Designing an antibody Fv against a ribonuclease P protein

The target is the ribonuclease P protein component from Limnobacter.

Target sequence: MAKTDRLMLHALFQDTPPQFGILIPKRLAKRAVDRNALKRLIRNACHDTLGNYQGKFLVRLSKPVKAVGHSDRAAWWTELQQLFSDLARRAPSQR

Starting Fv, numbered sequentially along each chain: VH: QVQLKESGPGLVQPSQTLSLTCTVSGFSLTDDNVNWVRQATGRGLEWMGGVRVLGNTLYNSALKSRLTITRDTSKSQVFLKMHSLQSEDTATYYCAREYPPLSAPRLGLDAWGQGTTVTVSS VL: DIQMTQSPASLSASLGETVTIECRASEDAYFSVAWYQQKPGKSPQLLIYNAATLHTGVPSRFSGSGSGTQYSLKINSLQSEDVASYFCQHGRRGVFTFGGGTKLELK

Predicted structure:
Amino acid sequence: MAKTDRLMLHALFQDTPPQFGILIPKRLAKRAVDRNALKRLIRNACHDTLGNYQGKFLVRLSKPVKAVGHSDRAAWWTELQQLFSDLARRAPSQR
Amino acid sequence: QVQLKESGPGLVQPSQTLSLTCTVSGFSLTDDNVNWVRQATGRGLEWMGGVRVLGNTLYNSALKSRLTITRDTSKSQVFLKMHSLQSEDTATYYCAREYPPLSAPRLGLDAWGQGTTVTVSS
Amino acid sequence: DIQMTQSPASLSASLGETVTIECRASEDAYFSVAWYQQKPGKSPQLLIYNAATLHTGVPSRFSGSGSGTQYSLKINSLQSEDVASYFCQHGRRGVFTFGGGTKLELK
């Protein structure tokens, strides 16, 4: 398990094509527009990164968020890169 | 100190196969991805493909049908083979490491070899 | 594959000027844009990655910006050592694509 300020990554490394899930609890992001904006960012970051690994992965929002606007996208993207930054080291038996 | 060095023939004939070697030092091929990029004289850069820390490869779709990239981690070497060479394949060929080191995302190429020039002549 | 359209192809500017080089991606690049400087006869050198983050040792007069499909490299207070070719590059989904390059010359 890896974490950042607002995100958690649960990883199960196994010999299967990558599958990932996204969990954004409504209590932590009240507006659907914000949940959908964050889901798009997470899904694209997962596609960019997790395709290099095998197993099952879950990205989860772990802190409350008031809004996800256009000006917030860069900071979220940076946090997603930080969340994934340790995967190569954490997956020592994949092949 | 991170270093990459390309080696191979400088001159090849059309329709033959190019074989290049990238020898790396200062990092392990199991820790960082390595990519091949070429540049024809007076032209832009073209990413060819790369090998990842787990040994899997990705290729530029335009080159995939004739390009094979492999590695030998114990010798710290990455290999490029490209079939059916034509004059348009005349270029300087570079190998380069992905930045940031030990990070999962592919963000950029921070360490480059000096390049090796390959001329495809009739 | 994402295509990167870089402009201008060439640029002349005076010392001390601010210059901007643009790259447009064919689809949302999600900040996965890097910028390189290449001097004649040398390998490219990474300037900026992740759209706006300066690589170690790069002077602060270089800056990157952008989002979505539109990204820019800015050089403030141009110096003679900045004469080079510049390339943008996207690196999404494990695939890299370079822009066509911009040759920067002193006027």

All structures and outcomes here are computed predictions, not laboratory measurements.

1. Problem: How does the starting design respond to VH arginine 52 to glutamate, VH alanine 104 to phenylalanine, VL tyrosine 30 to methionine and VL phenylalanine 31 to aspartate? Solution: The variant ranks far lower. In the baseline, VH Arg52 hydrogen-bonds to target Asn52, and the two CDR-L1 rings together cover target Leu41, Asn44, Arg73, Ala74 and Trp77. Removing both rings may be costly, but the variant cannot be placed reliably, so the cause is uncertain.

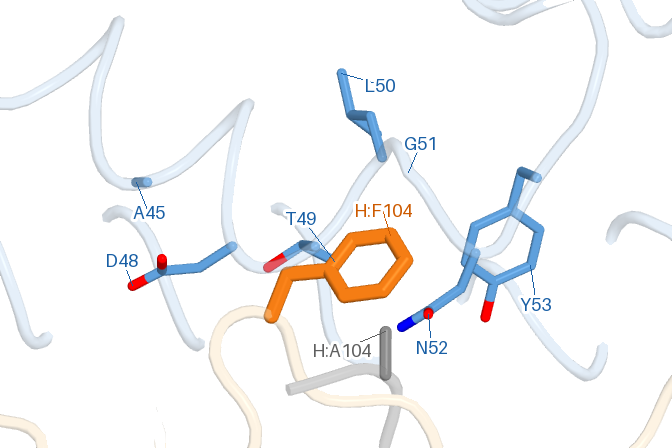
VH alanine 104 to phenylalanine is overlaid on the baseline pose near target Asp48, Thr49 and Tyr53, with the old side chain gray, the new orange and the target blue. Dashes in these pictures mark polar contacts in a single prediction; the text follows the consensus of the predictions, so the two can differ.

2. Problem: What follows from VL phenylalanine 31 to tryptophan in CDR-L1 with VL glycine 91 to arginine in CDR-L3? Solution: The rank falls steeply. VL Phe31 lies against target Arg73, Ala74 and Trp77, while VL Gly91 has no lasting contact. Either larger side chain might crowd the site, though there is no dependable model to confirm it.

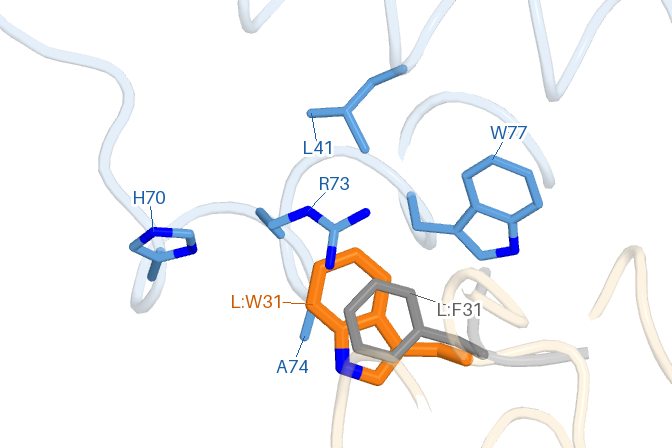
VL phenylalanine 31 to tryptophan is overlaid on the baseline pose beside target Arg73, Ala74 and Trp77.

3. Problem: Where do VH leucine 54 to tyrosine, VH serine 103 to glutamine, VL tyrosine 30 to isoleucine and VL arginine 93 to tyrosine place the design? Solution: Far below the baseline. VL Tyr30 and Arg93 originally hydrogen-bond to target Asn44, and VH Leu54 rests against target Asn52, Tyr53 and Gln94. The variant's position is too uncertain to show which change matters.

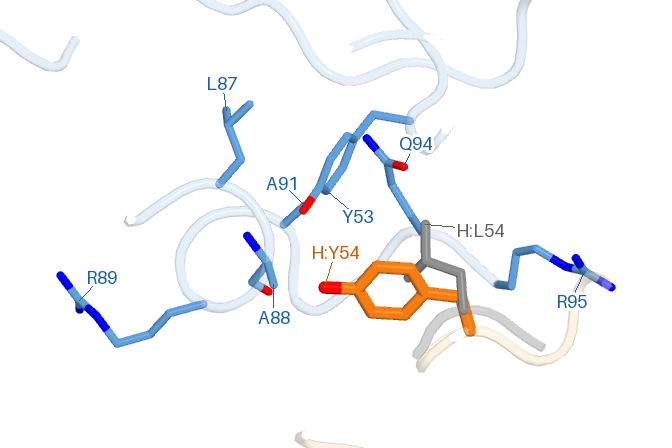
VH leucine 54 to tyrosine is overlaid on the baseline pose near target Tyr53, Gln94 and Arg95.

4. Problem: What is the effect of four VH mutations: aspartate 31 to serine, valine 53 to asparagine, proline 100 to valine and alanine 104 to lysine? Solution: This variant ranks higher and becomes the baseline. The pose shifts, and in CDR-H3, VH Val100 meets target Asn52 and Tyr53, where proline made no steady contact. Its backbone also hydrogen-bonds to that tyrosine. VH Pro101 and Leu102 gain packing, while VL Tyr30 loses its hydrogen bonds. Closer engagement of CDR-H3 plausibly helps, but no mutation is isolated.

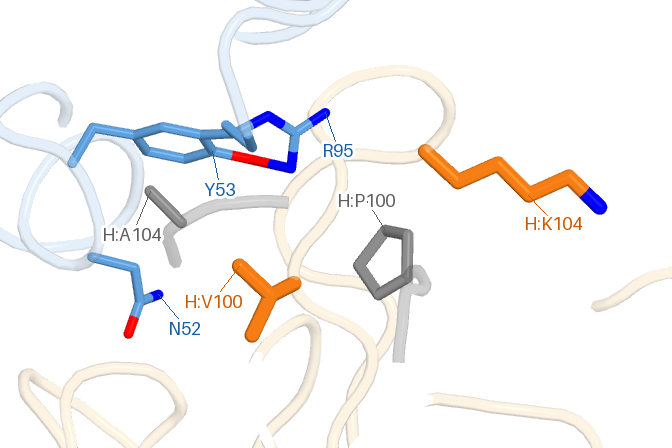
VH proline 100 to valine and alanine 104 to lysine appear with target Asn52, Tyr53 and Arg95, the old binder overlaid on the new pose.

5. Problem: How does VL asparagine 50 to isoleucine, in CDR-L2, compare? Solution: It ranks lower. The asparagine sits against target Gln81, whereas isoleucine only grazes target Trp77, and CDR-H3 loses contacts with target Phe84 and Ser85. A polar amide probably suits this spot better than a branched hydrocarbon.

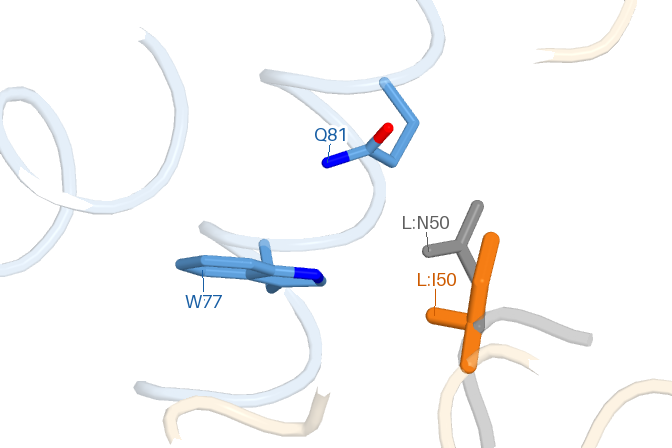
VL asparagine 50 to isoleucine is shown with target Trp77 and Gln81.

6. Problem: What does VL tyrosine 30 to tryptophan do in CDR-L1? Solution: The design ranks lower. Tryptophan keeps the contacts with target Leu41, Asn44 and Trp77 and adds Arg40 and Arg73. However, VL Arg93 loses its packing with target His47 and its salt bridge to Asp48, and VH Pro105 leaves target Phe84. The larger ring seems to gain contact at other residues' expense.

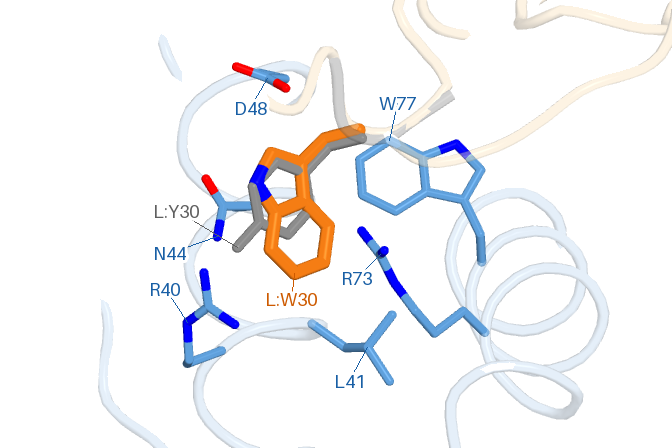
VL tyrosine 30 to tryptophan is shown among target Arg40, Leu41, Asn44, Arg73 and Trp77.

7. Problem: How do VH proline 101 to glutamate and VL serine 32 to leucine fare together? Solution: They rank much lower. VL Leu32 touches target Asp48 and Trp77 but cannot reproduce serine's hydrogen bond to the aspartate. VH Glu101 only brushes target Arg95, where proline packed, so the opposite charges yield no salt bridge. Either loss could contribute.

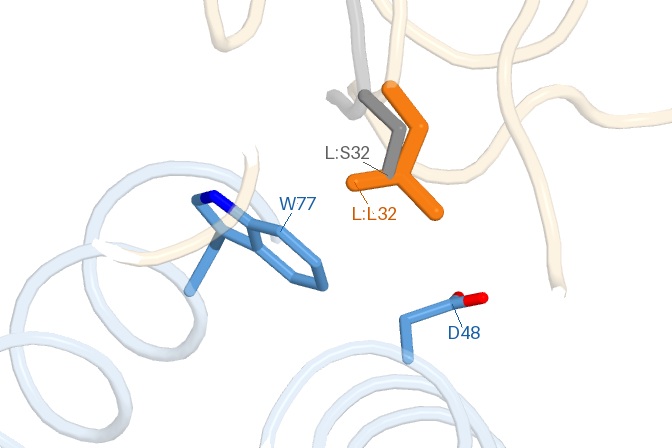
VL serine 32 to leucine is shown beside target Asp48 and Trp77.

8. Problem: What about VH proline 101 to serine in CDR-H3 with VL arginine 92 to asparagine in CDR-L3? Solution: The pair ranks higher and is carried forward. VL Asn92 gives up arginine's hydrogen bond to target Asn44 and salt bridge to Asp48. VH Ser101 stays against target Arg95, which gains contacts from VH Leu102 and the VH Ser31 backbone. Those gains may outweigh the losses, though each mutation's share is unknown.

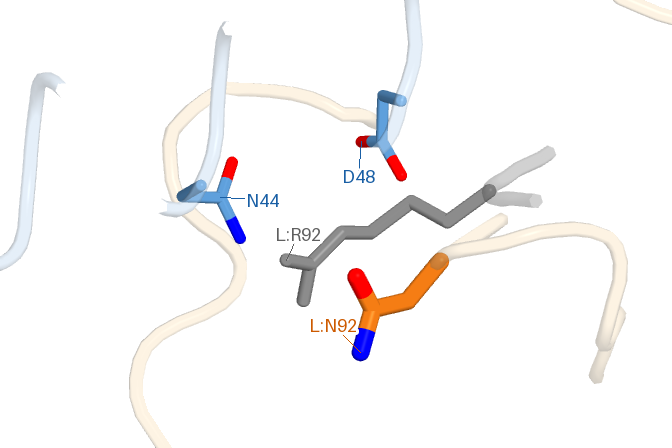
VL arginine 92 to asparagine is shown with target Asn44 and Asp48.

9. Problem: Where does VH leucine 54 to serine, in CDR-H2, rank? Solution: Higher, making it the new baseline. Leucine lies against target Asn52 and Gln54, while serine scarcely reaches Gln54. VH Arg52 switches its hydrogen bond from target Asn52 to the Gly51 backbone, and the VH Ser103 backbone bonds to target Ser85. The smaller side chain may let the loops settle more favorably.

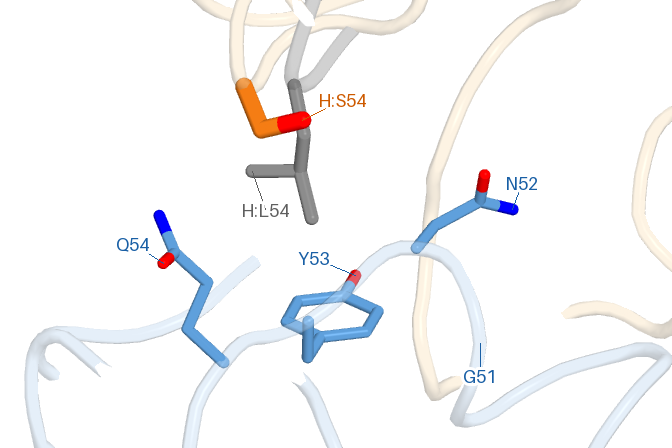
VH leucine 54 to serine is shown near target Gly51, Asn52 and Gln54.

10. Problem: What comes of VL serine 32 to threonine with VL phenylalanine 96 to tyrosine? Solution: The rank rises, and both mutations join the baseline. VL Thr32 trades serine's hydrogen bond to target Asp48 for packing against Asp48 and Trp77, perhaps through its extra methyl group. VH Arg106 gains a salt bridge to target Asp48, and VH Leu102 takes over from VH Ser103 in bonding to target Ser85. Neither ring at VL 96 steadily contacts the target, but an indirect effect is possible.

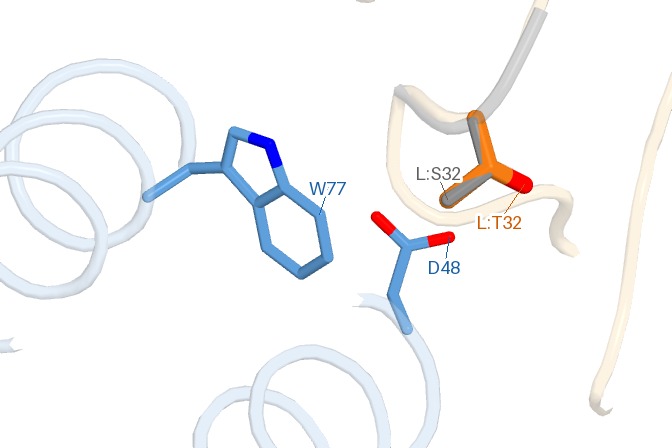
VL serine 32 to threonine is shown beside target Asp48 and Trp77.

11. Problem: How does a variant fare with VH serine 54 to asparagine, VL histidine 55 to glutamate, VL glycine 91 to arginine and VL asparagine 92 to arginine? Solution: It ranks far lower. VL Arg91 hydrogen-bonds to the backbone of target Asp48, a residue glycine only skimmed, while the other new residues make little or no contact. CDR-H3 loses contacts with target Asp48, Gln81 and Ser85, suggesting that added bulk in CDR-L3 disturbs it.

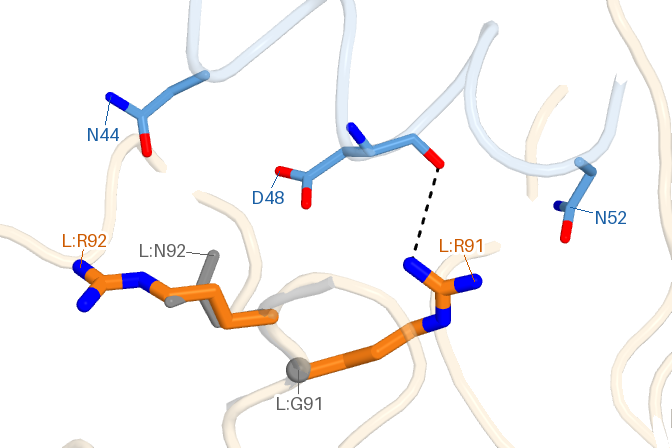
VL glycine 91 to arginine and asparagine 92 to arginine appear with target Asn44, Asp48 and Asn52.

12. Problem: What is the result of VH asparagine 53 to leucine in CDR-H2? Solution: The rank is essentially unchanged, and the baseline keeps asparagine. A hydrogen bond to the backbone of target Asn52 gives way to packing against the same residue, apparently an even trade.

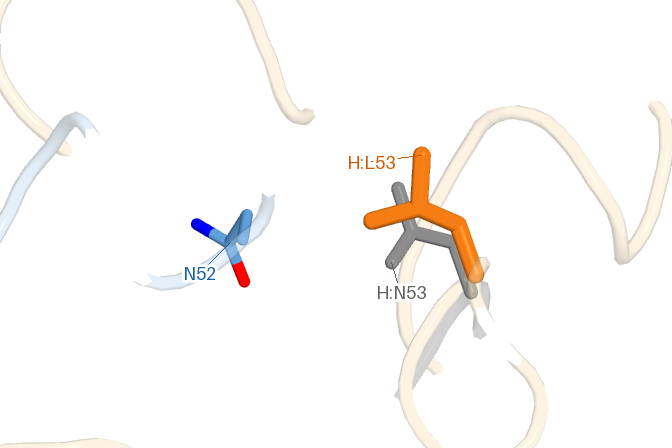
VH asparagine 53 to leucine is shown next to target Asn52.

13. Problem: How do VH proline 105 to tyrosine and VL asparagine 50 to valine compare with the baseline? Solution: Together they rank much lower. In the baseline, VH Pro105 rests on target Gln81 and VL Asn50 hydrogen-bonds to target Trp77. Valine's side chain cannot make that bond, and tyrosine may reshape CDR-H3, but no trustworthy pose emerges to test either explanation.

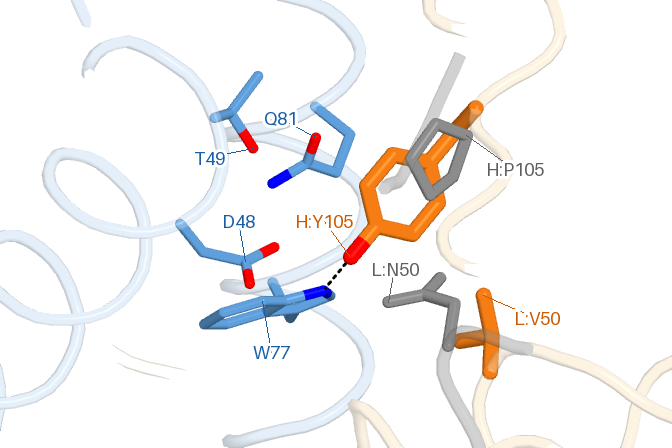
VH proline 105 to tyrosine and VL asparagine 50 to valine appear with target Asp48, Thr49, Trp77 and Gln81.

14. Problem: What happens with VH tyrosine 99 to threonine and VL phenylalanine 31 to leucine? Solution: The variant lands far below the baseline. VH Thr99 hardly reaches target Arg95, which the tyrosine lay against, and VL Leu31 loses the contacts with target Arg73, Ala74 and Trp77. Flat rings pack well against arginine and tryptophan, so either loss may matter.

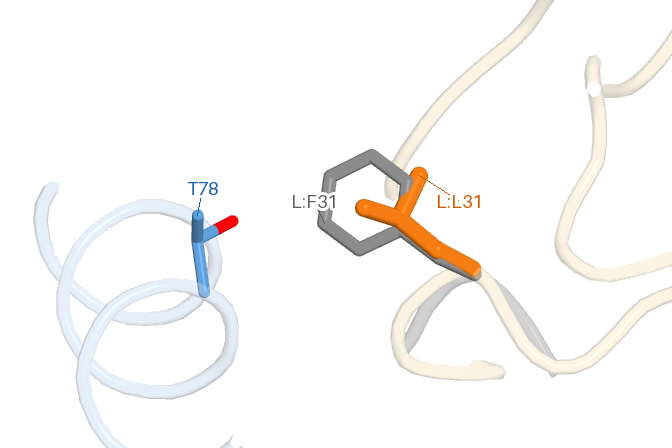
VL phenylalanine 31 to leucine is shown near target Thr78, the old binder overlaid on the new pose.

15. Problem: Where does VL threonine 32 to lysine with VL glycine 91 to glutamate rank? Solution: Below the baseline. VL Lys32 keeps threonine's packing and adds a hydrogen bond to target Asn44 and a salt bridge to Asp48. Yet VL Glu91 brings a negative charge close to that aspartate, and VH Leu102 loses its backbone bond to target Ser85. These costs may exceed the gains.

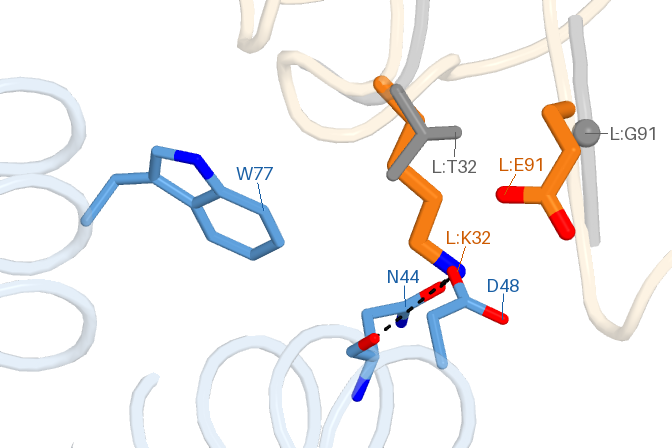
VL threonine 32 to lysine and glycine 91 to glutamate appear with target Asn44, Asp48 and Trp77.

16. Problem: What follows from mutating VH asparagine 53 to arginine, serine 101 to aspartate, leucine 102 to glycine and arginine 106 to glycine? Solution: The rank drops sharply. The glycines remove the packing of VH Leu102 against target Tyr53, Leu87 and Ala88 and the salt bridge from VH Arg106 to target Asp48. The pose shifts, and target Arg95 loses several partners. New packing by VH Arg53 and Asp101 seems too little to compensate.

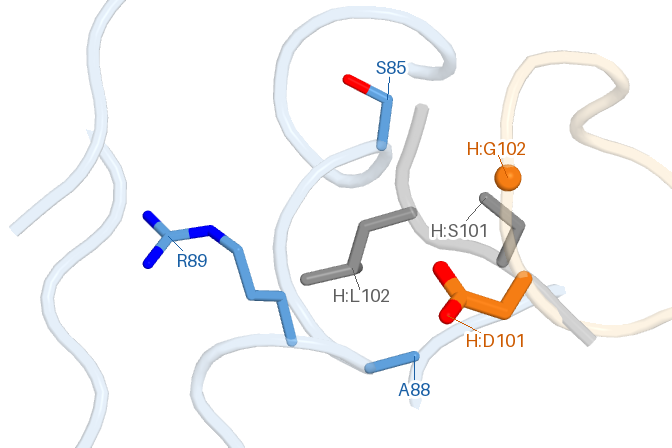
VH leucine 102 to glycine and serine 101 to aspartate appear with target Ser85, Ala88 and Arg89, the old binder overlaid on the new pose.

17. Problem: How does VH serine 101 to tyrosine, in CDR-H3, fare? Solution: It ranks far lower. Serine only lightly touches target Thr49, Tyr53 and Arg95. A large ring may not fit there, although the variant has no reliable pose to show this.

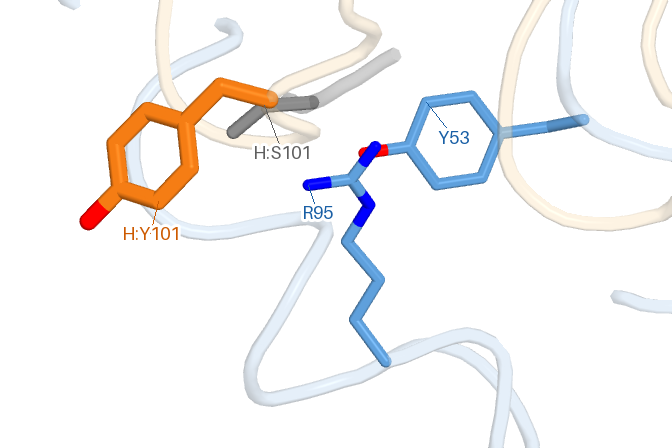
VH serine 101 to tyrosine is shown with target Tyr53 and Arg95.

The best design is variant 10, which accumulates the mutations of variants 4, 8, 9 and 10. It ranks far above the start, and its interface is predicted with confidence.

Final sequence: VH: QVQLKESGPGLVQPSQTLSLTCTVSGFSLTSDNVNWVRQATGRGLEWMGGVRNSGNTLYNSALKSRLTITRDTSKSQVFLKMHSLQSEDTATYYCAREYVSLSKPRLGLDAWGQGTTVTVSS VL: DIQMTQSPASLSASLGETVTIECRASEDAYFTVAWYQQKPGKSPQLLIYNAATLHTGVPSRFSGSGSGTQYSLKINSLQSEDVASYFCQHGNRGVYTFGGGTKLELK

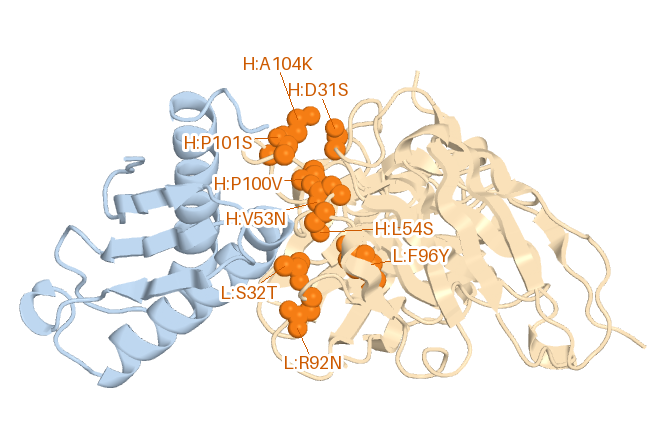
The final complex is shown with the target pale blue, the binder pale orange and the side chains that differ from the start as orange spheres.

Against the target's helices, the predictions favor the rings of VL Tyr30 and Phe31 around target Arg73 and Trp77, with acidic VL Asp28 pairing with that arginine. They also favor compact polar residues nearby: VL Thr32 against target Asp48 and Trp77, and VL Asn50 hydrogen-bonded to the tryptophan. Basic VH Arg106 pairs with target Asp48, and VH Pro105 rests on target Gln81.

Against the target's loops, they favor aliphatic VH Val100 and Leu102 around target Tyr53, with aromatic VH Tyr99, acidic VH Asp32 and the VH Ser31 backbone holding target Arg95. Polar VH Asn33, Arg52 and Asn53 supply hydrogen bonds around target Gly51 and Asn52, though leucine serves about as well at VH 53. A small serine suits VH 54 and 101.

Single mutations argue against tryptophan at VL 30, isoleucine at VL 50 and tyrosine at VH 101. Combined mutations argue, less certainly, against replacing VL Phe31, putting a charged residue at VL 91 or stripping side chains from CDR-H3. An added contact is a poor guide to predicted binding when it comes with losses elsewhere in the interface.